The target was a type II toxin-antitoxin system mRNA interferase toxin of the RelE/StbE family.

Target sequence: MKLKINPQVYDDLVDIKASIAEDSPEQAVKVVAKILSDMERLVDFPESGNKLSNKIRFEVKYRYIITYSYASVYYVEDDSVIVTTVLHLARDFSAIKFED

Starting antibody Fv, numbered sequentially along each chain: VH: QVQLQQSDAELVKPGASVKISCKASGYDFANYKSHWVKQKPEQGLEWIGYIRPSKGRIKYNEKFKGKATLTADKSSSTAYMQLNSLTSEDSAVYFCKMIGALYWGQGTTLTVSS VL: DIVMTQSQKFMSTSLGNRVSVTCKASQNVLIFFAWFQQKPGQSPKTLIYSISSRHSGVPDRFTGSGSGTDFTLTINNVQSEDLAEYFCQQGFDEPNTFGGGTKLEIK

Folding the sequences together gives this model.
């Protein structure tokens, strides 16, 4: 099982870091590191995330895990866990764009 | 496939302005950051800034504030960088790149000559 | 600003050898680290992103390793087409910064 992080996720993480770092640079690094660490555990536990279909619509392939106030959205395909986006939970899950 | 096509080389006079373009294809241009990089011979690479069209977000390296202006046209998937008040120090090769897409444009050579 | 240091400006080797290019960051950059190759007269090309992930089409003789502040690009079985300059970059903090480059010569 391999972890694949879509390139736009790196932009999402850098934006999250910049937002937190206005108050605490140390907390910004800690949050981003924890998000990455939680993504890495998906290789061992690919079905541990909550089903996204319970939140917005009936597509069953997407799951998410929560780290602090952030959701990492992913799906499993073949021998890979594919992380597609990271977003703030207080925002709107209906803004999530799904790629088939 | 991802492609970044930059505008042609420019030869300009000191004090003028120039607008360099980077046309993107093969990905969701509006949702990715478009970065600009300057390369002078023997001086290495410098990050100028980025624009993220969908969010209207623009960031500049402090060194290039006032020198560079970044814009984008979502309908043509084209990022632009305007360089103002040109001097010989602005003579360089300028690249666009997508960090999330891991691709570089072919470069645009700017020569500022009296 | 995060300073990226490539302590060797030039390296020389023979075909088939192994070489290692090093890069040190002045602070932890997590996984936001990449290696680029630039051949004479060409634009840079991404070799490695996220420390160790090869970009599409990059031969497996290129490997990236390291963590946090110390990073290595290893080229196994050096080929004549590997004549290039190699740059590291951090994407963790703004301004994003590049190493000074390491020129690889093939004897």

Every structure and outcome here reflects a prediction model's view of the interface rather than a laboratory measurement.

## Variant 1: L:Ile31

Carrying leucine in place of L:Ile31, the predicted complex appeared more stable than the starting one (L: and H: mark the light and heavy chains; target residues have no prefix). Both side chains rested against Leu36 from CDR-L1, while neighbouring L:Leu30 lost contact with Val32, so the contacts did not explain the gain. This variant became the current lead.

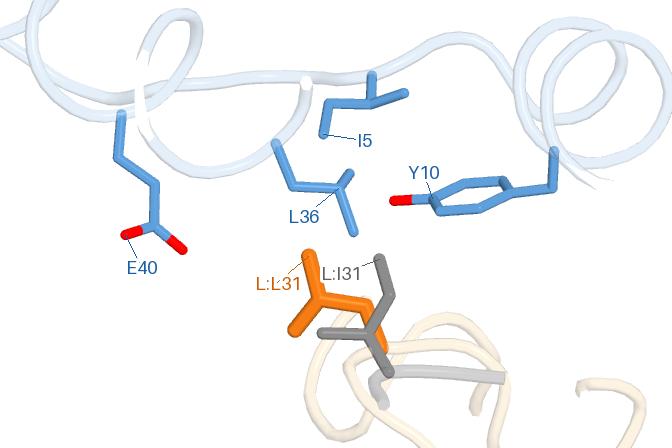
Leucine (orange) in place of L:Ile31 (gray), with target residues Ile5, Tyr10, Leu36 and Glu40 in blue. Only one of the repeated predictions is pictured each time, with dashes for its possible hydrogen bonds; the text follows the consensus of the predictions, so the two can differ.

## Variant 2: L:Leu30

Alanine in place of L:Leu30 was predicted to be strongly unfavorable. The leucine had covered Ala33 and Leu36 on a helical part of the target, a hydrophobic patch that a methyl group was probably too small to reach. The variant could not be placed reliably on the target and was dropped.

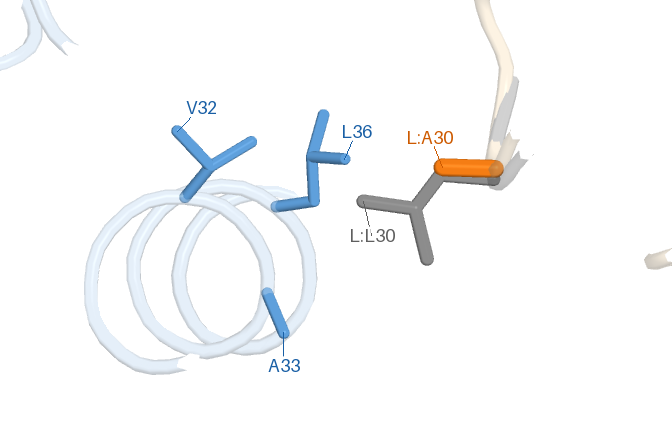
Alanine in place of L:Leu30, with Val32, Ala33 and Leu36.

## Variant 3: L:Phe92

With tyrosine in place of L:Phe92, binding was expected to be weaker than the current lead's. This CDR-L3 residue kept its backbone hydrogen bond and packing with Lys17 but lost Val29, and L:Leu30 came away from Ala33. The added hydroxyl may have suited the nonpolar surface at Val29 poorly. Phenylalanine stayed.

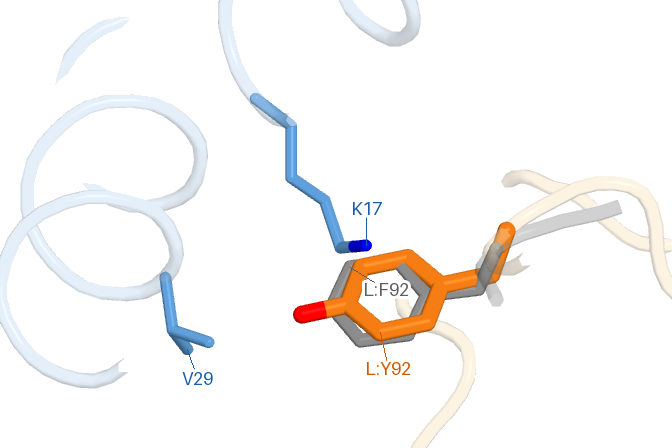
Tyrosine in place of L:Phe92, with Lys17 and Val29.

## Variant 4: H:Asp28

Given phenylalanine in place of H:Asp28, the model expected essentially unaltered binding. The CDR-H1 aspartate had formed a salt bridge with Lys97, whereas the ring only grazed Glu99. That bridge to a target loop apparently contributed little, and the mutation was not kept.

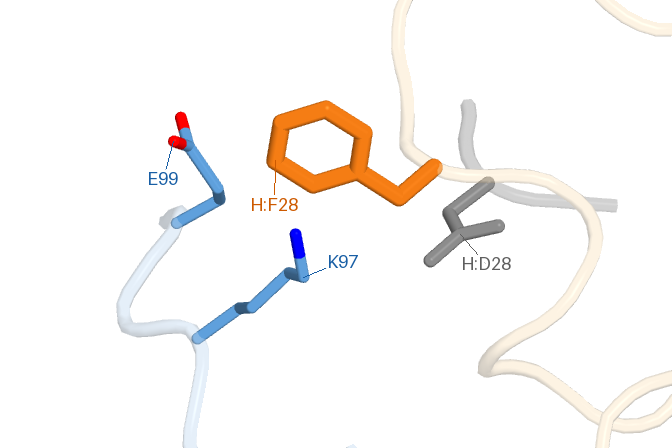
Phenylalanine in place of H:Asp28, with Lys97 and Glu99.

## Variant 5: H:Asp28

Computationally, the binder with asparagine in place of H:Asp28 bound comparably to the current lead. It too exchanged the Lys97 bridge for a faint contact with Glu99. Because asparagine keeps roughly the shape of aspartate, this was cleaner evidence that the charge was dispensable. The current lead stood.

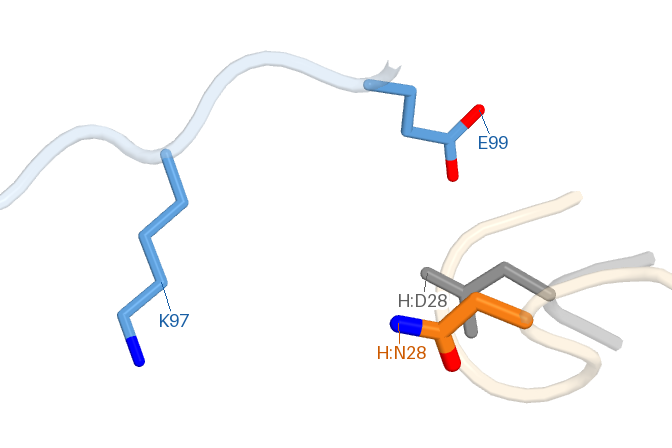
Asparagine in place of H:Asp28, with Lys97 and Glu99.

## Variant 6: H:Arg52

With glutamine in place of H:Arg52, the modelled complex appeared about as stable as the current lead's. Salt bridges from this CDR-H2 position to Asp12 and Asp15 gave way to a marginal contact with Asp15. New interactions may have compensated: H:Lys55 paired with Asp15, H:Ile99 met Pro7, and L:Leu30 regained Val32. The mutation was not adopted.

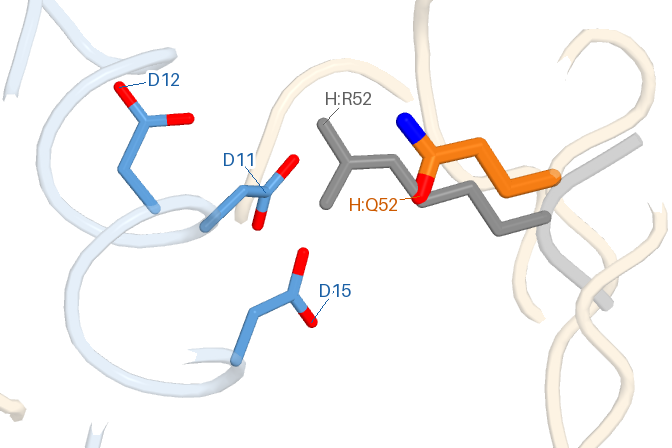
Glutamine in place of H:Arg52, with Asp11, Asp12 and Asp15.

## Variant 7: H:Arg52

Histidine in place of H:Arg52 had no clear predicted effect. The arginine's salt bridges disappeared, and histidine found no lasting partner. Although well matched to the acidic surface, the arginine seemed unnecessary, perhaps because H:Arg57 could also pair with Asp15. The current lead was unchanged.

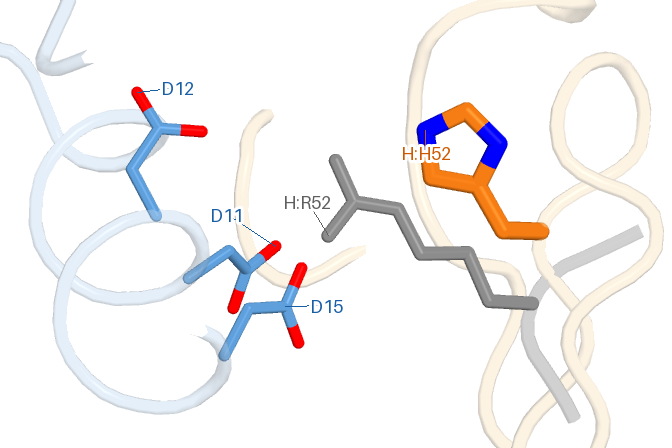
Histidine in place of H:Arg52, with Asp11, Asp12 and Asp15.

## Variant 8: H:Tyr32 and L:Leu31

For the variant with histidine in place of H:Tyr32 and lysine in place of L:Leu31, expected binding was stronger than the current lead's. In CDR-H1, histidine preserved the tyrosine's packing against Gln8 and added a hydrogen bond to it. Lysine traded the leucine's contact with Leu36 for a salt bridge to Glu40, while L:Phe32 picked up Leu36.

Either new polar interaction could have helped, and this variant did not separate them. Both mutations were carried forward.

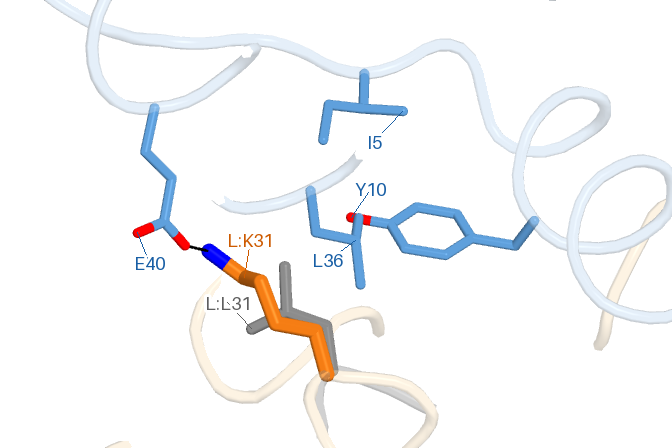
Lysine in place of L:Leu31, with Ile5, Tyr10, Leu36 and Glu40.

## Variant 9: L:Ser50 and L:Phe92

Given aspartate in place of L:Ser50 and leucine in place of L:Phe92, the model expected diminished binding. The CDR-L2 aspartate reproduced serine's hydrogen bond and packing with Tyr10. Leucine still lay against Lys17 but lost both the backbone hydrogen bond to it and the contact with Val29. Elsewhere, L:Leu30 gained Val32, but H:His32 lost its hydrogen bond to Gln8, L:Phe32 left Leu36, and L:Tyr49 left Pro7.

The loss of Val29 echoed variant 3, although the new charge beside Tyr10 could also have carried a cost. Neither mutation was kept.

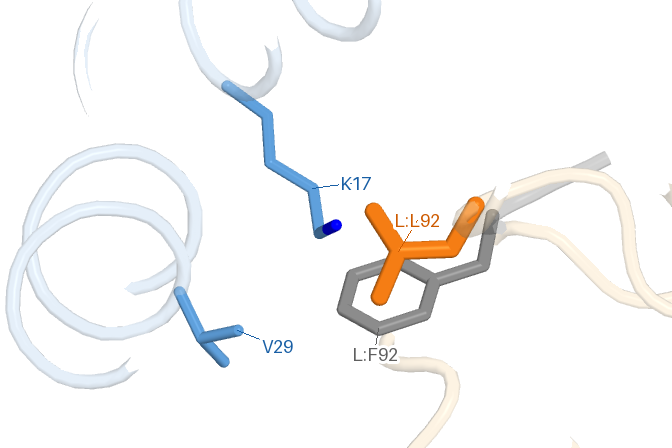
Leucine in place of L:Phe92, with Lys17 and Val29.

## Variant 10: H:Gly100

Computationally, the binder with phenylalanine in place of H:Gly100 bound much like the current lead. In CDR-H3, a backbone hydrogen bond to Asp11 was replaced by packing against Tyr10, possibly an even trade of polar for nonpolar contact. Glycine was retained.

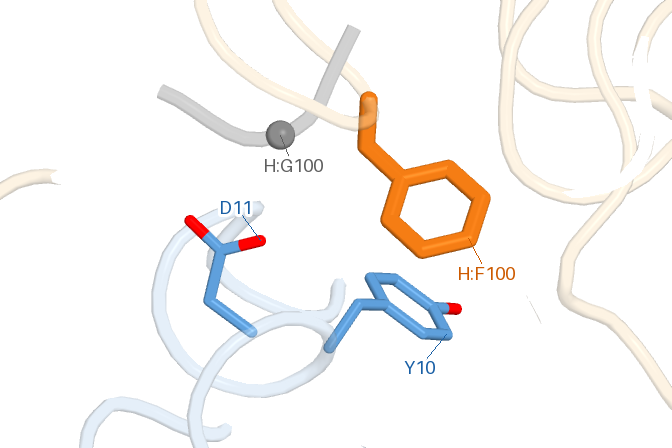
Phenylalanine in place of H:Gly100, with Tyr10 and Asp11.

## Variant 11: L:Leu30

Carrying aspartate in place of L:Leu30, the predicted complex appeared far less stable than the current lead's. Where leucine had lain against Ala33 and Leu36, aspartate held no persistent contact, and the antibody shifted on the target. L:Tyr49 gained a hydrogen bond to the backbone of Ile5, but H:Arg52 lost its bridge to Asp12, L:Phe32 lost Leu36, and L:Phe92 lost Val29.

A carboxylate is costly to bury against nonpolar groups. Since alanine had also fared badly, however, the likelier shared cause was the loss of hydrophobic bulk. Leucine stayed.

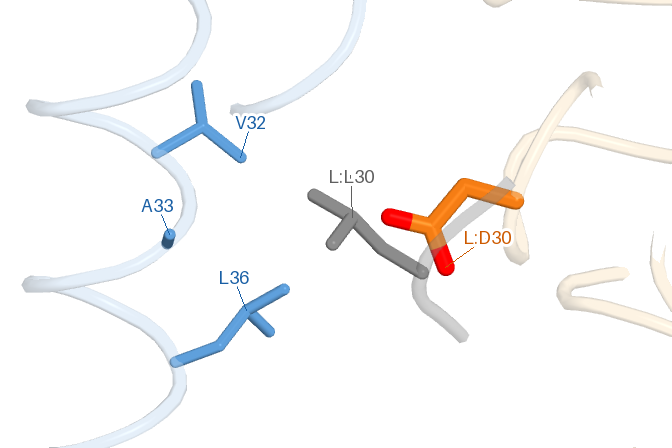
Aspartate in place of L:Leu30, with Val32, Ala33 and Leu36.

## Variant 12: H:Lys33

Histidine in place of H:Lys33 was predicted to be strongly favorable. The CDR-H1 lysine had touched Asp11 and formed a salt bridge with Asp15. Histidine packed against both Asp11 and Val14, hydrogen-bonded to Asp15, and used its own backbone to bond with Asp11. H:Tyr50 also reached Val14 and L:Lys31 reached Tyr10, although the H:His32 hydrogen bond to Gln8 and the L:Phe32 contact with Leu36 were lost.

A compact polar ring seemed to suit this mixed surface, satisfying the aspartate while covering the adjacent valine. This variant became the current lead.

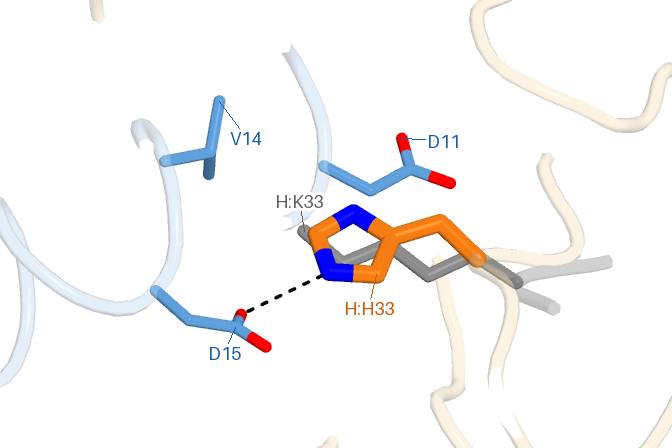
Histidine in place of H:Lys33, with Asp11, Val14 and Asp15.

## Variant 13: H:Ile99

With threonine in place of H:Ile99, binding was expected to be on par with the current lead's. Isoleucine had only brushed Pro7 and Asp11, and threonine brushed these and Gln8. This CDR-H3 side chain was probably too loosely engaged for its polarity to matter, and the mutation was set aside.

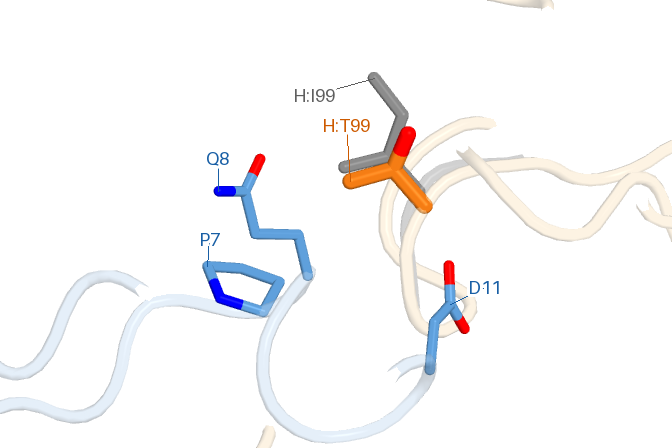
Threonine in place of H:Ile99, with Pro7, Gln8 and Asp11.

## Variant 14: L:Phe32

Given glutamine in place of L:Phe32, the model expected greatly diminished binding. The CDR-L1 ring had nestled among Tyr10, Leu13, Val14 and Val32, of which glutamine kept only Tyr10. Its neighbours loosened too, with L:Leu30 losing Leu36 and L:Lys31 losing Tyr10. New hydrogen bonds from H:His32 to Asp11 and from H:His33 to the Asp11 backbone did not make up the difference. Phenylalanine appeared to be a hydrophobic anchor for the loop and was retained.

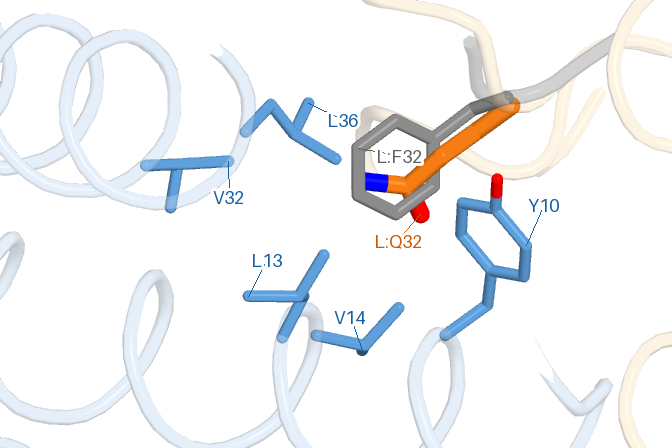
Glutamine in place of L:Phe32, with Tyr10, Leu13, Val14, Val32 and Leu36.

## Variant 15: L:Lys31

Computationally, the binder with isoleucine in place of L:Lys31 bound less well than the current lead. Restoring the starting residue recovered Leu36 but gave up the Glu40 salt bridge and the packing against Ile5 and Tyr10. L:Ser50 also lost its interactions with Tyr10, and L:Tyr49 left Pro7 as H:Ile99 gained it.

Lysine probably fitted because its long aliphatic stem could cross nonpolar surface and deliver a charge to Glu40. It was kept, though this comparison with isoleucine did not settle its share of the gain in variant 8.

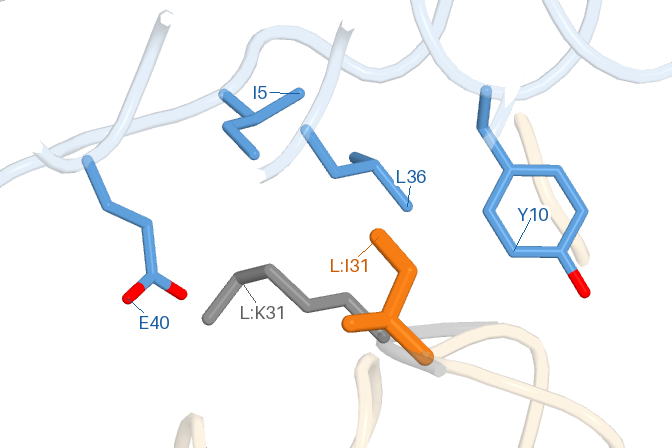
Isoleucine in place of L:Lys31, with Ile5, Tyr10, Leu36 and Glu40.

## Variant 16: H:Asp28 and L:Asp93

Carrying lysine in place of H:Asp28 and glutamate in place of L:Asp93, the modelled complex appeared about as stable as the current lead's. H:Asp28 no longer had a consistent partner, and lysine merely skimmed Glu99. In CDR-L3, glutamate preserved the salt bridge to Lys17, suggesting that either acid could reach it. L:Lys31 also gained contact with Leu36. Neither mutation was adopted.

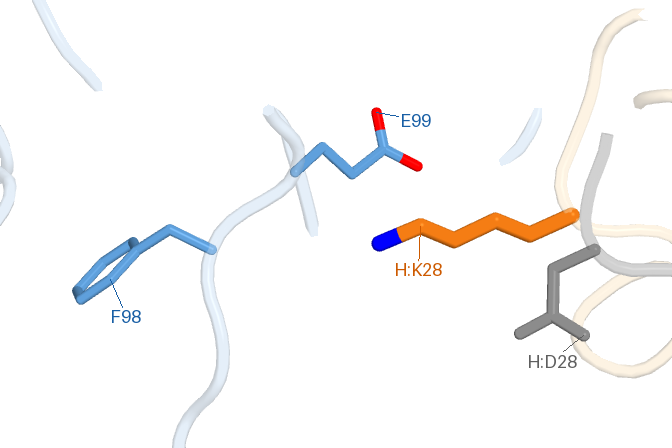
Lysine in place of H:Asp28, with Phe98 and Glu99.

## Variant 17: L:Phe32 and L:Phe92

Aspartate in place of L:Phe32, together with histidine in place of L:Phe92, was predicted to be unfavorable. Aspartate kept Tyr10 but lost Leu13, Val14 and Val32. Histidine retained the interactions with Lys17 and added a hydrogen bond there, but lost Val29. H:His32 regained its hydrogen bond to Gln8.

Both mutations removed hydrophobic contact, so neither could be blamed alone, and both were dropped. The contacts did not explain why the penalty was milder than in variant 14.

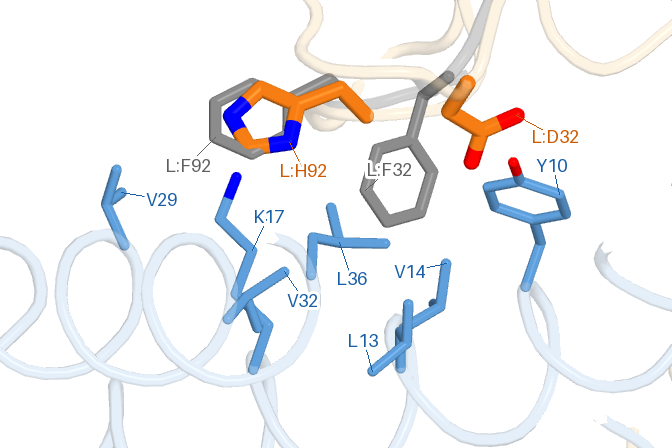
Aspartate in place of L:Phe32 and histidine in place of L:Phe92, with Tyr10, Leu13, Val14, Lys17, Val29, Val32 and Leu36.

## The resulting design

Variant 12 was the best design overall, with a confidently modelled interface and far better predicted binding than the start. It carried histidine in place of H:Tyr32, histidine in place of H:Lys33 and lysine in place of L:Ile31.

Final sequence: VH: QVQLQQSDAELVKPGASVKISCKASGYDFANHHSHWVKQKPEQGLEWIGYIRPSKGRIKYNEKFKGKATLTADKSSSTAYMQLNSLTSEDSAVYFCKMIGALYWGQGTTLTVSS VL: DIVMTQSQKFMSTSLGNRVSVTCKASQNVLKFFAWFQQKPGQSPKTLIYSISSRHSGVPDRFTGSGSGTDFTLTINNVQSEDLAEYFCQQGFDEPNTFGGGTKLEIK

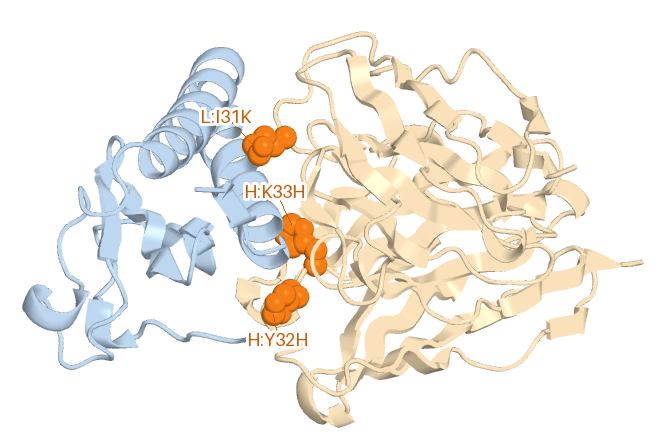
The final complex, with the target in pale blue, the binder in pale orange, and the side chains that differ from the start as orange spheres.

## What this target wants from a binder

The predictions favored large nonpolar light-chain residues against the target's helices: L:Phe32 among Tyr10, Leu13, Val14 and Val32, L:Leu30 on Ala33 and Leu36, and L:Phe92 across Lys17 and Val29. Beside this core, they favored side chains that combined packing with a polar interaction. H:His33, covering Asp11 and Val14 while bonding to Asp15, gave the largest gain, and L:Lys31 linked Ile5 and Tyr10 to a salt bridge with Glu40. H:His32 sat against Gln8, but its contribution was never isolated.

Salt bridges alone were a poor guide to predicted binding, since those of H:Asp28 and H:Arg52 could be removed with little effect. The mutations tried at H:Ile99, H:Gly100 and L:Asp93 were also tolerated without benefit. The predictions argued most strongly against a small or charged residue in place of L:Leu30 and a polar one in place of L:Phe32. They also disfavored every variant that replaced L:Phe92, each of which lost that residue's contact with Val29.